# Antibody substitutions against the Pseudomonas type IV pilus assembly protein PilZ

Target sequence: MFTERRIERHQLPCYLKVFNRYTGQPIGFLGNVDEEGLMLISNLPLLVGPDFELQIKLPDQVINLTAACLWCHEDVTPGHYDSGFQLLHANVEYEHLVCALRDYFSFPMNESA

Starting antibody Fv, numbered sequentially along each chain: VH: QVQLVQSGAEVKKPGSSVKVSCKASGGTSKNDWLSWVRQAPGQGLEWMGWIIPHYGNTNYAQKFQGRVIITADESSNTAYMELNSLKSEDTAVYYCAKILIILAPTPDLPATRVLDIWGQGTMVTVSS VL: DIVLTQTPLSLPVSLGDQASISCRSSQSVVGSRGDTVVHWYLQKPGQSPKLLIYKTSNRFSGVPDRFSGSGSGTDFTLKISRVEAEDLGVYFCSQNDEFNRATFGAGTKLELK

Computed backbone of the complex, before any changes:
């Protein structure tokens, strides 16, 4: 049985790290993701206004995307920030990541999931 | 087709405030951005700020920081620009304009933004 | 901050003339940040501005092909191959910074001799 699941930001299995594509600086961790947008979790506030050129590095590939930060607010845990982004552009590797994350949570785990 | 209709002309005294409305019709998105731009008589265009109406986030030109408040009421599809502590130099036509995001053909190139749909303008006259 | 310098500020023409308007940006490159293109707007007498050219050289919908834009780096040009009466008005170049804040040139008034 395949079911789509909402991914809680603290339940991502590997906490995929997200970098500024041009400076190489880590920005935060990937939260929820789909074909239209993404959420990042960070320990510094992100600016609303600039477009972000982002990179996710995987062991065998690099995912590049451009996203507009639409909102940023501090979590109930002080010093933790959640930011929502509108996806503007992504390479095909991003689409593969979204599908892989969907498949991971849709993998039949014999009701242990 | 999106249309922007602004409130009517206003005459104000120095030291007072003005609040201009901008109503959008013809379909809006939660990810839309809106700008305010003014033009003093016989002068050029001066950008004042933008808002993302669904989220309420704003950015103001430094010149107007502390005097301008841009807000939105998503239920009525209306944005507002309030300018406080008016001076005679604030006499101008005030425009709202919808931001169109233009993507590059590849994700390696930056997106950009243009003002594709403009309101009709609201004349605000500040005189004693 | 971006400064856009337009020349000339006033351009008297006869109908049928070729017209050329210059826009020079104080910024040629903002690293991987900010906009490296300009946009052109026309404001006809008594009207709101209208988008004419976006991303330096692309005509917006409904714009006649007698309008062309070019340029790179800090130097940009708008040309009108044969001026018509409906082309009279004030032309503004525009550029965005990394927070997507717009800057306008002072304008070039295209007017009859």
């Amino acid at each position: 049985m395949f079911t789509e699941r909402r991914i809680e930001r603290h339940q991502l299995p590997c906490y995929l790290k997200v970098f500024n594509r041009y400076t190489g600086q880590p920005i935060g961790f990937l939260g929820n993701v789909d074909e239209e947008g993404l959420m990042l979790i960070s320990n510094l506030p992100l600016l609303v206004g600039p477009d972000f050129e982002l990179q996710i590095k995987l062991p065998d590939q690099v995912i590049n995307l451009t996203a507009a930060c639409l909102w940023c607010h501090e979590d109930v845990t002080p010093g933790h920030y959640d930011s929502g982004f509108q996806l503007l552009h992504a390479n095909v590797e991003y689409e593969h990541l979204v599908c892989a994350l969907r498949d991971y949570f849709s993998f039949p785990m014999n009701e242990s999931a | 087709q999106v249309q922007l209709v602004q409130s009517g002309a206003e005459v104000k005294k120095p030291g007072s405030s003005v609040k201009v409305s901008c109503k959008a019709s013809g379909g809006t998105s939660k990810n839309d951005w809106l700008s305010w731009v003014r033009q003093a008589p016989g002068q050029g265009l001066e950008w004042m700020g933008w808002i993302i109406p669904h989220y309420g986030n704003t950015n103001y030109a430094q010149k107007f920081q502390g005097r301008v408040i841009i807000t939105a009421d998503e239920s009525s599809n209306t944005a507002y620009m309030e300018l406080n502590s008016l001076k005679s130099e604030d006499t101008a036509v005030y425009y709202c304009a919808k931001i169109l995001i233009i993507l590059a053909p590849t994700p390696d190139l930056p997106a950009t933004r243009v003002l594709d749909i403009w309101g009709q303008g609201t004349m605000v006259t500040v005189s004693s | 901050d971006i400064v856009l310098t337009q020349t000339p500020l006033s351009l008297p023409v006869s109908l049928g003339d070729q017209a050329s308007i210059s826009c020079r940006s104080s910024q040629s490159v903002v690293g991987s940040r900010g906009d490296t293109v300009v946009h052109w707007y026309l404001q006809k007498p008594g009207q709101s501005p209208k988008l004419l050219i976006y991303k330096t050289s692309n005509r917006f919908s409904g714009v006649p092909d007698r309008f062309s834009g070019s340029g790179s780096g800090t130097d940009f040009t708008l040309k009108i191959s044969r001026v018509e009466a409906e082309d009279l008005g004030v032309y503004f170049c525009s550029q965005n910074d990394e927070f997507n804040r717009a800057t306008f040139g002072a304008g070039t008034k295209l007017e009859l001799k």

All structures and binding outcomes here are computed predictions, not measurements.

## VH p.Asn31His

In the starting design, our first template, VH Asn31 of CDR-H1 rests against target Gln86. What does histidine do here?

The mutant ranks about the same, so the template stays. His31 keeps that contact and also reaches target Leu70, to no evident benefit.

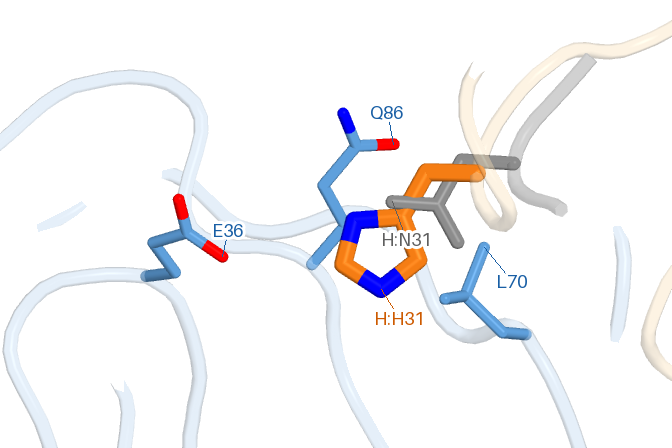
VH p.Asn31His near target Leu70 and Gln86, with the old side chain gray, the new one orange and target residues blue. The close-ups each come from a single predicted structure, whose polar contacts are dashed; the text follows the consensus of the predictions, so the two can differ.

## VH p.Pro107Val

VH Pro107, in CDR-H3, touches target His89 and Ala90 and hydrogen-bonds through its backbone to target Thr66. How does valine compare?

It ranks higher and becomes the template. Val107 meets target Asn64, Leu65 and His89. VH Ala104 gains a backbone hydrogen bond with target Leu88, VH Ala111 touches that leucine, and VH Asn31 reaches target Leu70, though VH Asp108 loses its bond to target Tyr22. Removing the proline ring may let the loop settle differently.

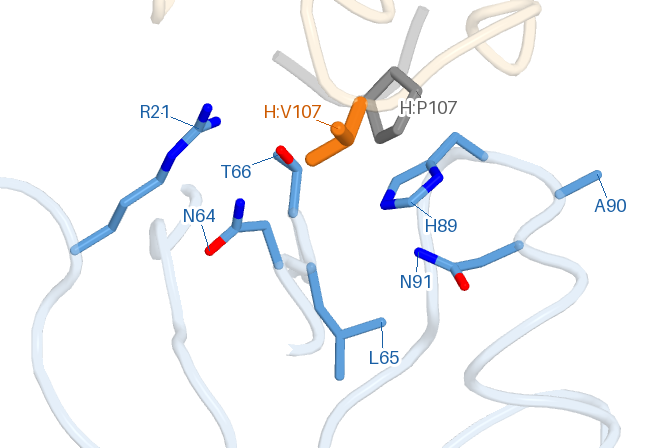
VH p.Pro107Val near target Asn64, Leu65, Thr66 and His89.

## VH p.Val107Gly + VH p.Ala111Val + VL p.Asn100Arg

VH Val107 contacts target Asn64, Leu65 and His89, and VH Ala111 contacts target Leu88. VL Asn100 hydrogen-bonds to target Asp51 and the Gly49 backbone. What follows from replacing all three?

The mutant ranks far worse and is dropped. Gly107 makes only a backbone bond to target Thr66, Val111 adds contact with Asp51, and Arg100 forms a salt bridge with Asp51 but loses Gly49. The bond between VH Ala104 and target Leu88 also goes. Lost packing and a looser loop may outweigh the new charge pair, but the substitutions cannot be judged separately.

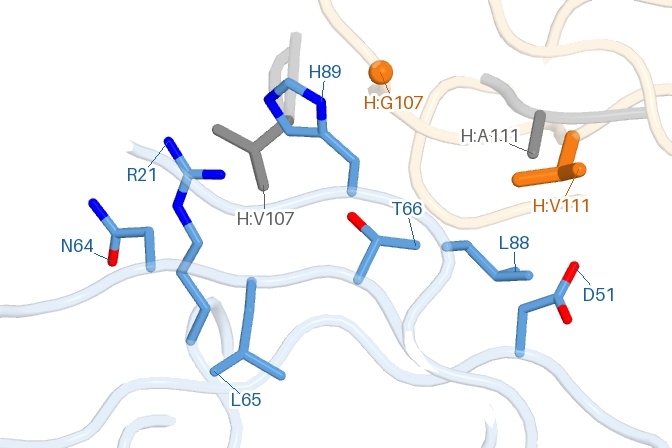
VH p.Val107Gly and VH p.Ala111Val near target Asp51, Thr66, Leu88 and His89.

## VH p.Ile99Leu

VH Ile99, at the base of CDR-H3, has no consistent contact with the target. Does swapping it for its isomer matter?

By the model, the mutant is less likely to bind, and Ile99 stays. Leucine makes no lasting contact either, so the interface does not explain the result. Isoleucine's branching may help support the loop.

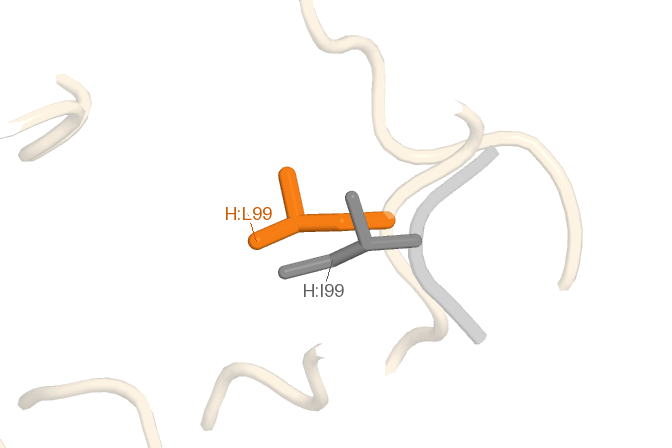
VH p.Ile99Leu, with no target residue near enough to draw.

## VH p.Tyr55Val

VH Tyr55 of CDR-H2 lies against target Leu70 and Trp71. What happens with a smaller hydrophobic residue?

The substitution is predicted to be severely damaging and is rejected. The model cannot place the antibody reliably, so new contacts are unknown. Valine probably lacks the reach and broad surface that the aromatic ring offers this nonpolar patch.

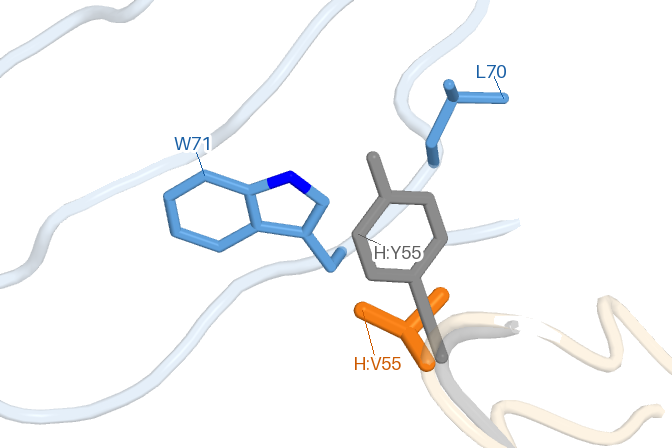
VH p.Tyr55Val overlaid on the template's pose, beside target Leu70 and Trp71.

## VH p.Asn57Val + VH p.Val107Tyr + VL p.Arg33Leu

VH Asn57 touches target Val48, and VH Val107 touches target Asn64, Leu65 and His89. VL Arg33 forms a salt bridge with target Glu53 and a hydrogen bond with Thr66. How do two nonpolar replacements and a larger ring fare?

They rank far lower, leaving the template unchanged. No dependable binding arrangement emerges. Leucine cannot reproduce arginine's polar bonds, which is one plausible cause among three simultaneous changes.

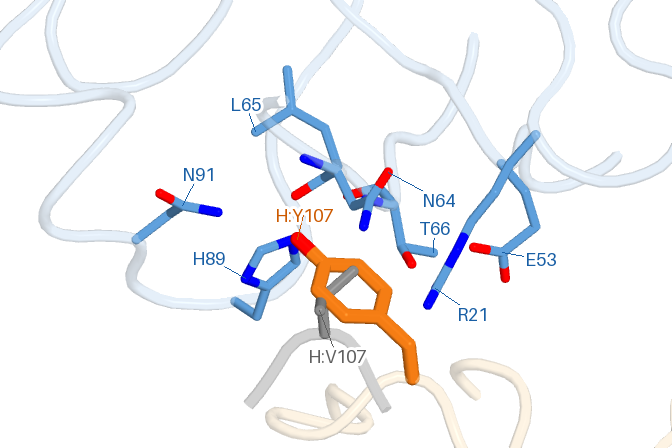
VH p.Val107Tyr overlaid on the template's pose, near target Asn64, Leu65 and His89.

## VH p.Val107Asn + VL p.Arg33Leu

Again VH Val107 lies by target Asn64, Leu65 and His89, and VL Arg33 holds target Glu53 and Thr66. What if leucine is paired with a small polar residue at VH 107?

This mutant ranks worse and is set aside. Neither new residue keeps a stable target contact, and the salt bridge from VH Asp108 to target Arg21 disappears, as does the Ala104 bond to target Leu88. Giving up packing and charge pairing together seems to loosen this side of the interface.

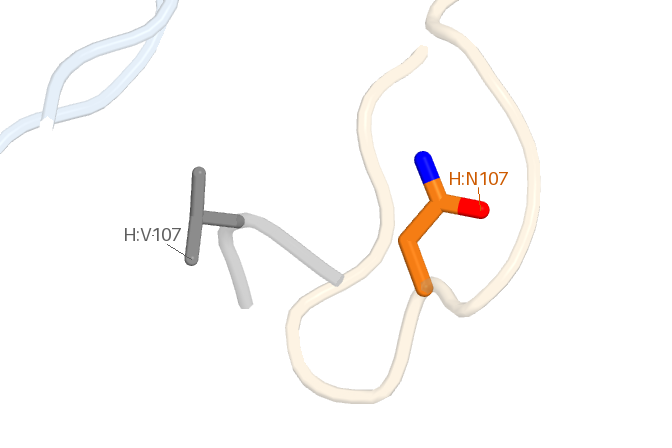
VH p.Val107Asn, with the template overlaid on the mutant's pose and no target residue near enough to draw.

## VH p.Trp50Glu

VH Trp50 covers target Val48 and Gly49. How does an acidic side chain do in its place?

The mutant is much less likely to bind, by the model, so tryptophan remains. Its position on the target is uncertain. Glycine leaves backbone exposed for a flat ring to cover, whereas glutamate would presumably bring an unpaired charge to a nonpolar spot.

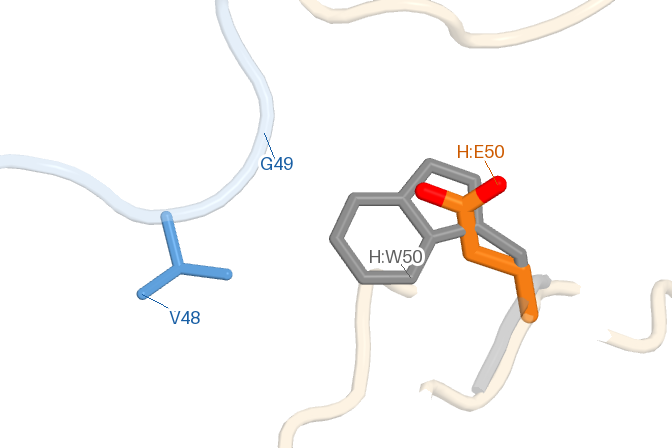
VH p.Trp50Glu overlaid on the template's pose, beside target Val48 and Gly49.

## VH p.Leu103Pro + VH p.Leu109Val + VL p.Asn100Gln

VH Leu103 contacts target Leu88, VH Leu109 has no regular partner, and VL Asn100 bonds to target Asp51 and the Gly49 backbone. What is the combined effect?

The set is predicted to be advantageous, and all three enter the template. Pro103 only grazes Leu88, Val109 still has no partner, and Gln100 keeps just the Gly49 bond. These contacts do not explain the gain. Proline might steady the loop, but no single substitution can take credit.

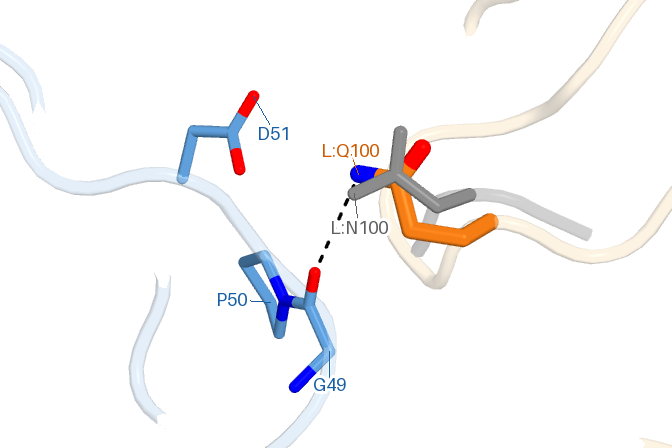
VL p.Asn100Gln near target Gly49, Pro50 and Asp51.

## VH p.Arg113Trp

VH Arg113 forms a salt bridge with target Asp51. What comes of trading charge for aromatic bulk?

The mutant ranks far lower and is discarded, with no trustworthy pose to inspect. Tryptophan probably leaves the aspartate without a countercharge and may also crowd it.

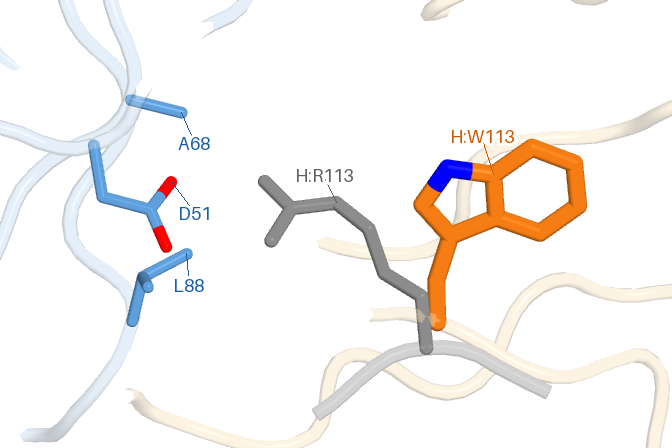
VH p.Arg113Trp near target Asp51, Ala68 and Leu88.

## VH p.Ile52Gly + VH p.Asn57His

In CDR-H2, VH Ile52 touches target Leu70 and VH Asn57 touches target Val48. What if one shrinks while the other grows?

The pair is predicted to be highly damaging, so the template stands. The model finds no convincing placement. Glycine would remove hydrophobic cover from Leu70, and histidine may fit poorly; either could be responsible.

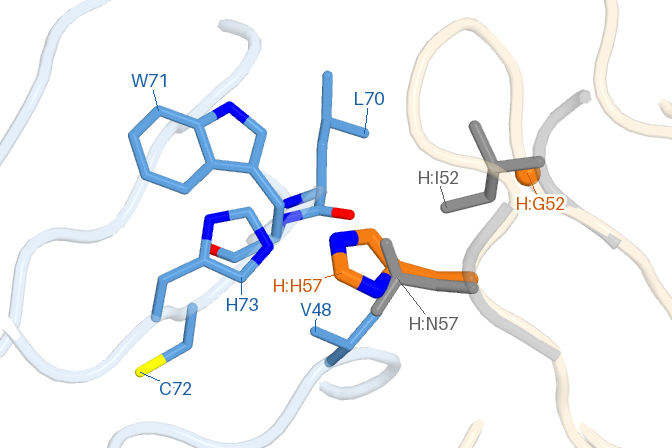
VH p.Ile52Gly and VH p.Asn57His overlaid on the template's pose, near target Val48, Leu70 and Trp71.

## VH p.Val107Tyr + VL p.Glu98Gln

VH Val107 now contacts target Arg21, Asn64, Leu65 and His89, while VL Glu98 brushes target Gly49 and Pro50. How does this pairing rank?

It is predicted to be tolerated without gain and is not adopted. Tyr107 keeps valine's contacts and adds backbone bonds to Arg21 and Thr66, perhaps offset by VH Asp108 losing its salt bridge to Arg21. Gln98 remains peripheral. Tyrosine can evidently fit here, so it may not have caused the earlier triple mutant's drop.

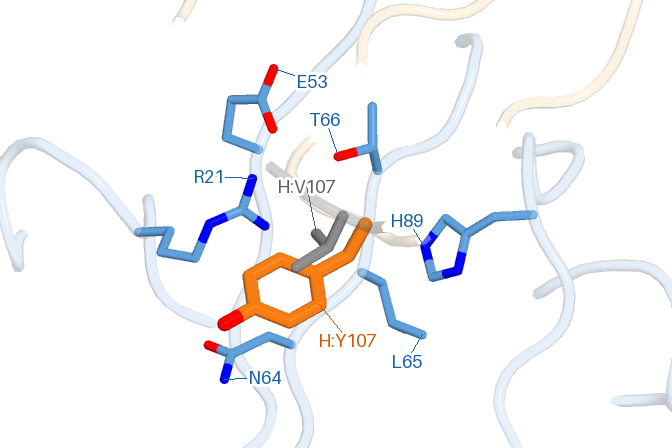
VH p.Val107Tyr near target Arg21, Asn64, Leu65, Thr66 and His89.

## VH p.Ala111Ile + VL p.Phe99Gln

VH Ala111 touches target Leu88, and VL Phe99 lies over target Leu47 and Pro50. What happens when the first grows and the second turns polar?

The mutant ranks lower and is not kept. Ile111 still meets Leu88, but Gln99 retains only Leu47. VH Val107 gains backbone bonds to target Arg21 and His89, while VH Ala104 loses its bond to Leu88. Losing the ring against Pro50 may be costly, or isoleucine may displace the loop.

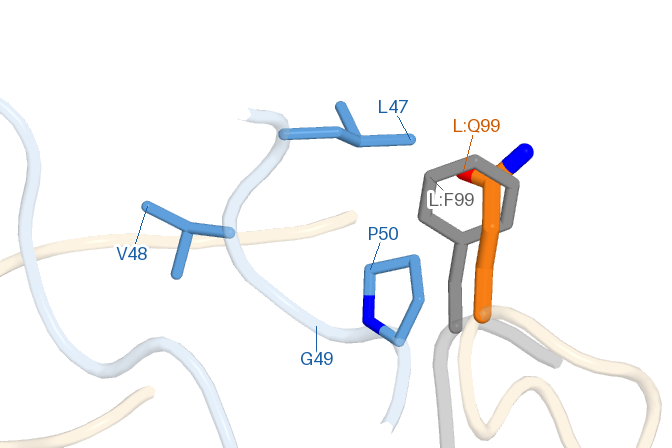
VL p.Phe99Gln near target Leu47 and Pro50.

## VH p.Asn57Ser + VH p.Val107Pro

VH Asn57 touches target Val48, and VH Val107 spans target Arg21, Asn64, Leu65 and His89. How does serine fare alongside the original proline?

The ranking is essentially unchanged, and so is the template. Ser57 hydrogen-bonds to the target Leu70 backbone and VH Trp33 gains contact with target Gly49, but Pro107 touches only His89. Since proline ranked below valine earlier, a gain and a loss may be cancelling.

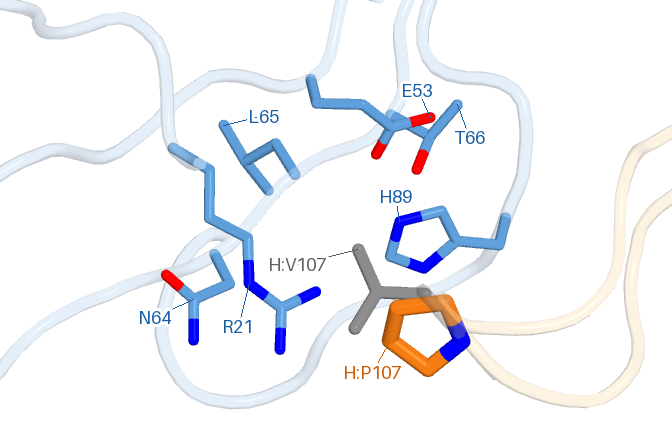
VH p.Val107Pro near target Arg21, Asn64, Leu65 and His89.

## VH p.Asn57Ser + VH p.Ala104Gly

VH Asn57 sits against target Val48, and VH Ala104 shares a backbone hydrogen bond with target Leu88. What does shortening both do?

By the model, this mutant is more likely to bind, and it becomes the template. Ser57 again bonds to the target Leu70 backbone. The backbones of VH Gly104 and Thr106 bond to target His89, which VH Pro103 now touches, although VH Ala111 leaves Leu88. Serine's short hydroxyl seems to suit its site, and glycine may let CDR-H3 wrap around His89, but neither is tested alone.

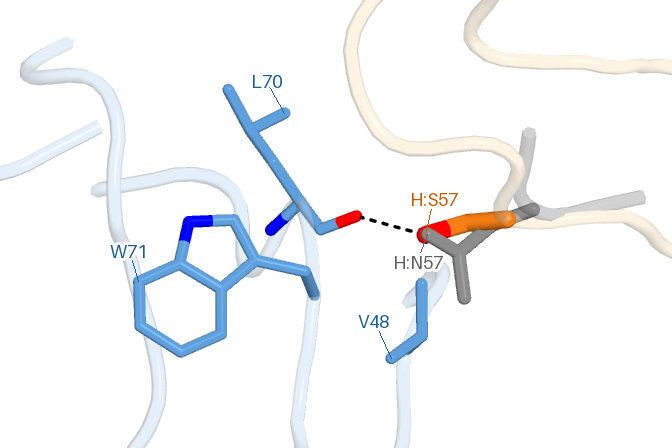
VH p.Asn57Ser near target Val48, Leu70 and Trp71.

## VH p.Trp33His

VH Trp33 bridges target Gly49 and Leu70. What is the effect of a smaller, more polar ring?

The mutant ranks far worse, and tryptophan is retained. The predicted complex is too uncertain to read contacts from. Histidine is probably too small and hydrophilic to cover both residues.

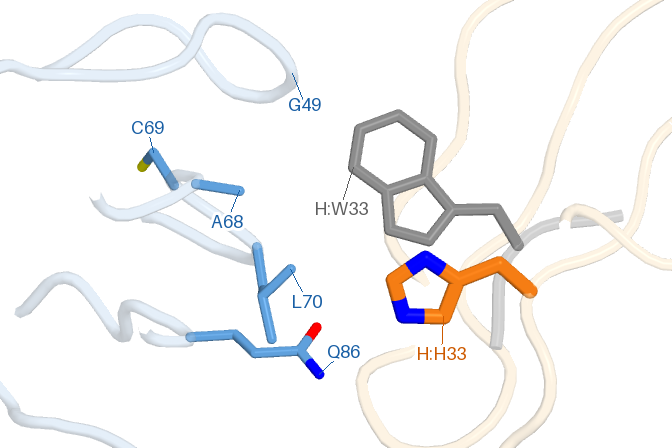
VH p.Trp33His near target Gly49, Ala68 and Leu70.

## The resulting design and what PilZ favors

The best design carries VH p.Asn57Ser + p.Leu103Pro + p.Ala104Gly + p.Pro107Val + p.Leu109Val and VL p.Asn100Gln. It ranks far higher than the start, with a confidently predicted interface.

Final sequence: VH: QVQLVQSGAEVKKPGSSVKVSCKASGGTSKNDWLSWVRQAPGQGLEWMGWIIPHYGSTNYAQKFQGRVIITADESSNTAYMELNSLKSEDTAVYYCAKILIIPGPTVDVPATRVLDIWGQGTMVTVSS VL: DIVLTQTPLSLPVSLGDQASISCRSSQSVVGSRGDTVVHWYLQKPGQSPKLLIYKTSNRFSGVPDRFSGSGSGTDFTLKISRVEAEDLGVYFCSQNDEFQRATFGAGTKLELK

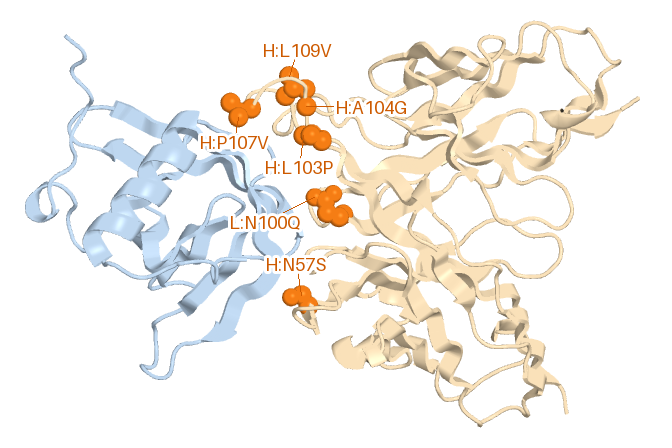
The final complex, with the target pale blue, the antibody pale orange and side chains that differ from the start as orange spheres.

The predictions favor broad hydrophobic cover over target Val48, Gly49, Leu70 and Trp71, supplied by VH Trp33, Trp50 and Tyr55. With evidence only from combined substitutions, they also favor VH Ile52 against target Leu70, VL Phe99 over target Leu47 and Pro50, and a small hydroxyl at VH 57 for the Leu70 backbone.

Target Asp51 appears to need the positive charge of VH Arg113. In the final model, VH Asp108 pairs with target Arg21, and VL Gln100 bonds to the target Gly49 backbone. Around target His89, the favored CDR-H3 combines Pro103, Gly104 and Val107, and relies largely on backbone hydrogen bonds.

The predictions argue against shrinking the three VH aromatics or making them polar, replacing VH Arg113 with uncharged bulk, and even the conservative leucine at VH 99. Both mutants lacking VL Arg33 also rank lower, though each carries other changes. An added contact or salt bridge does not by itself ensure better predicted binding.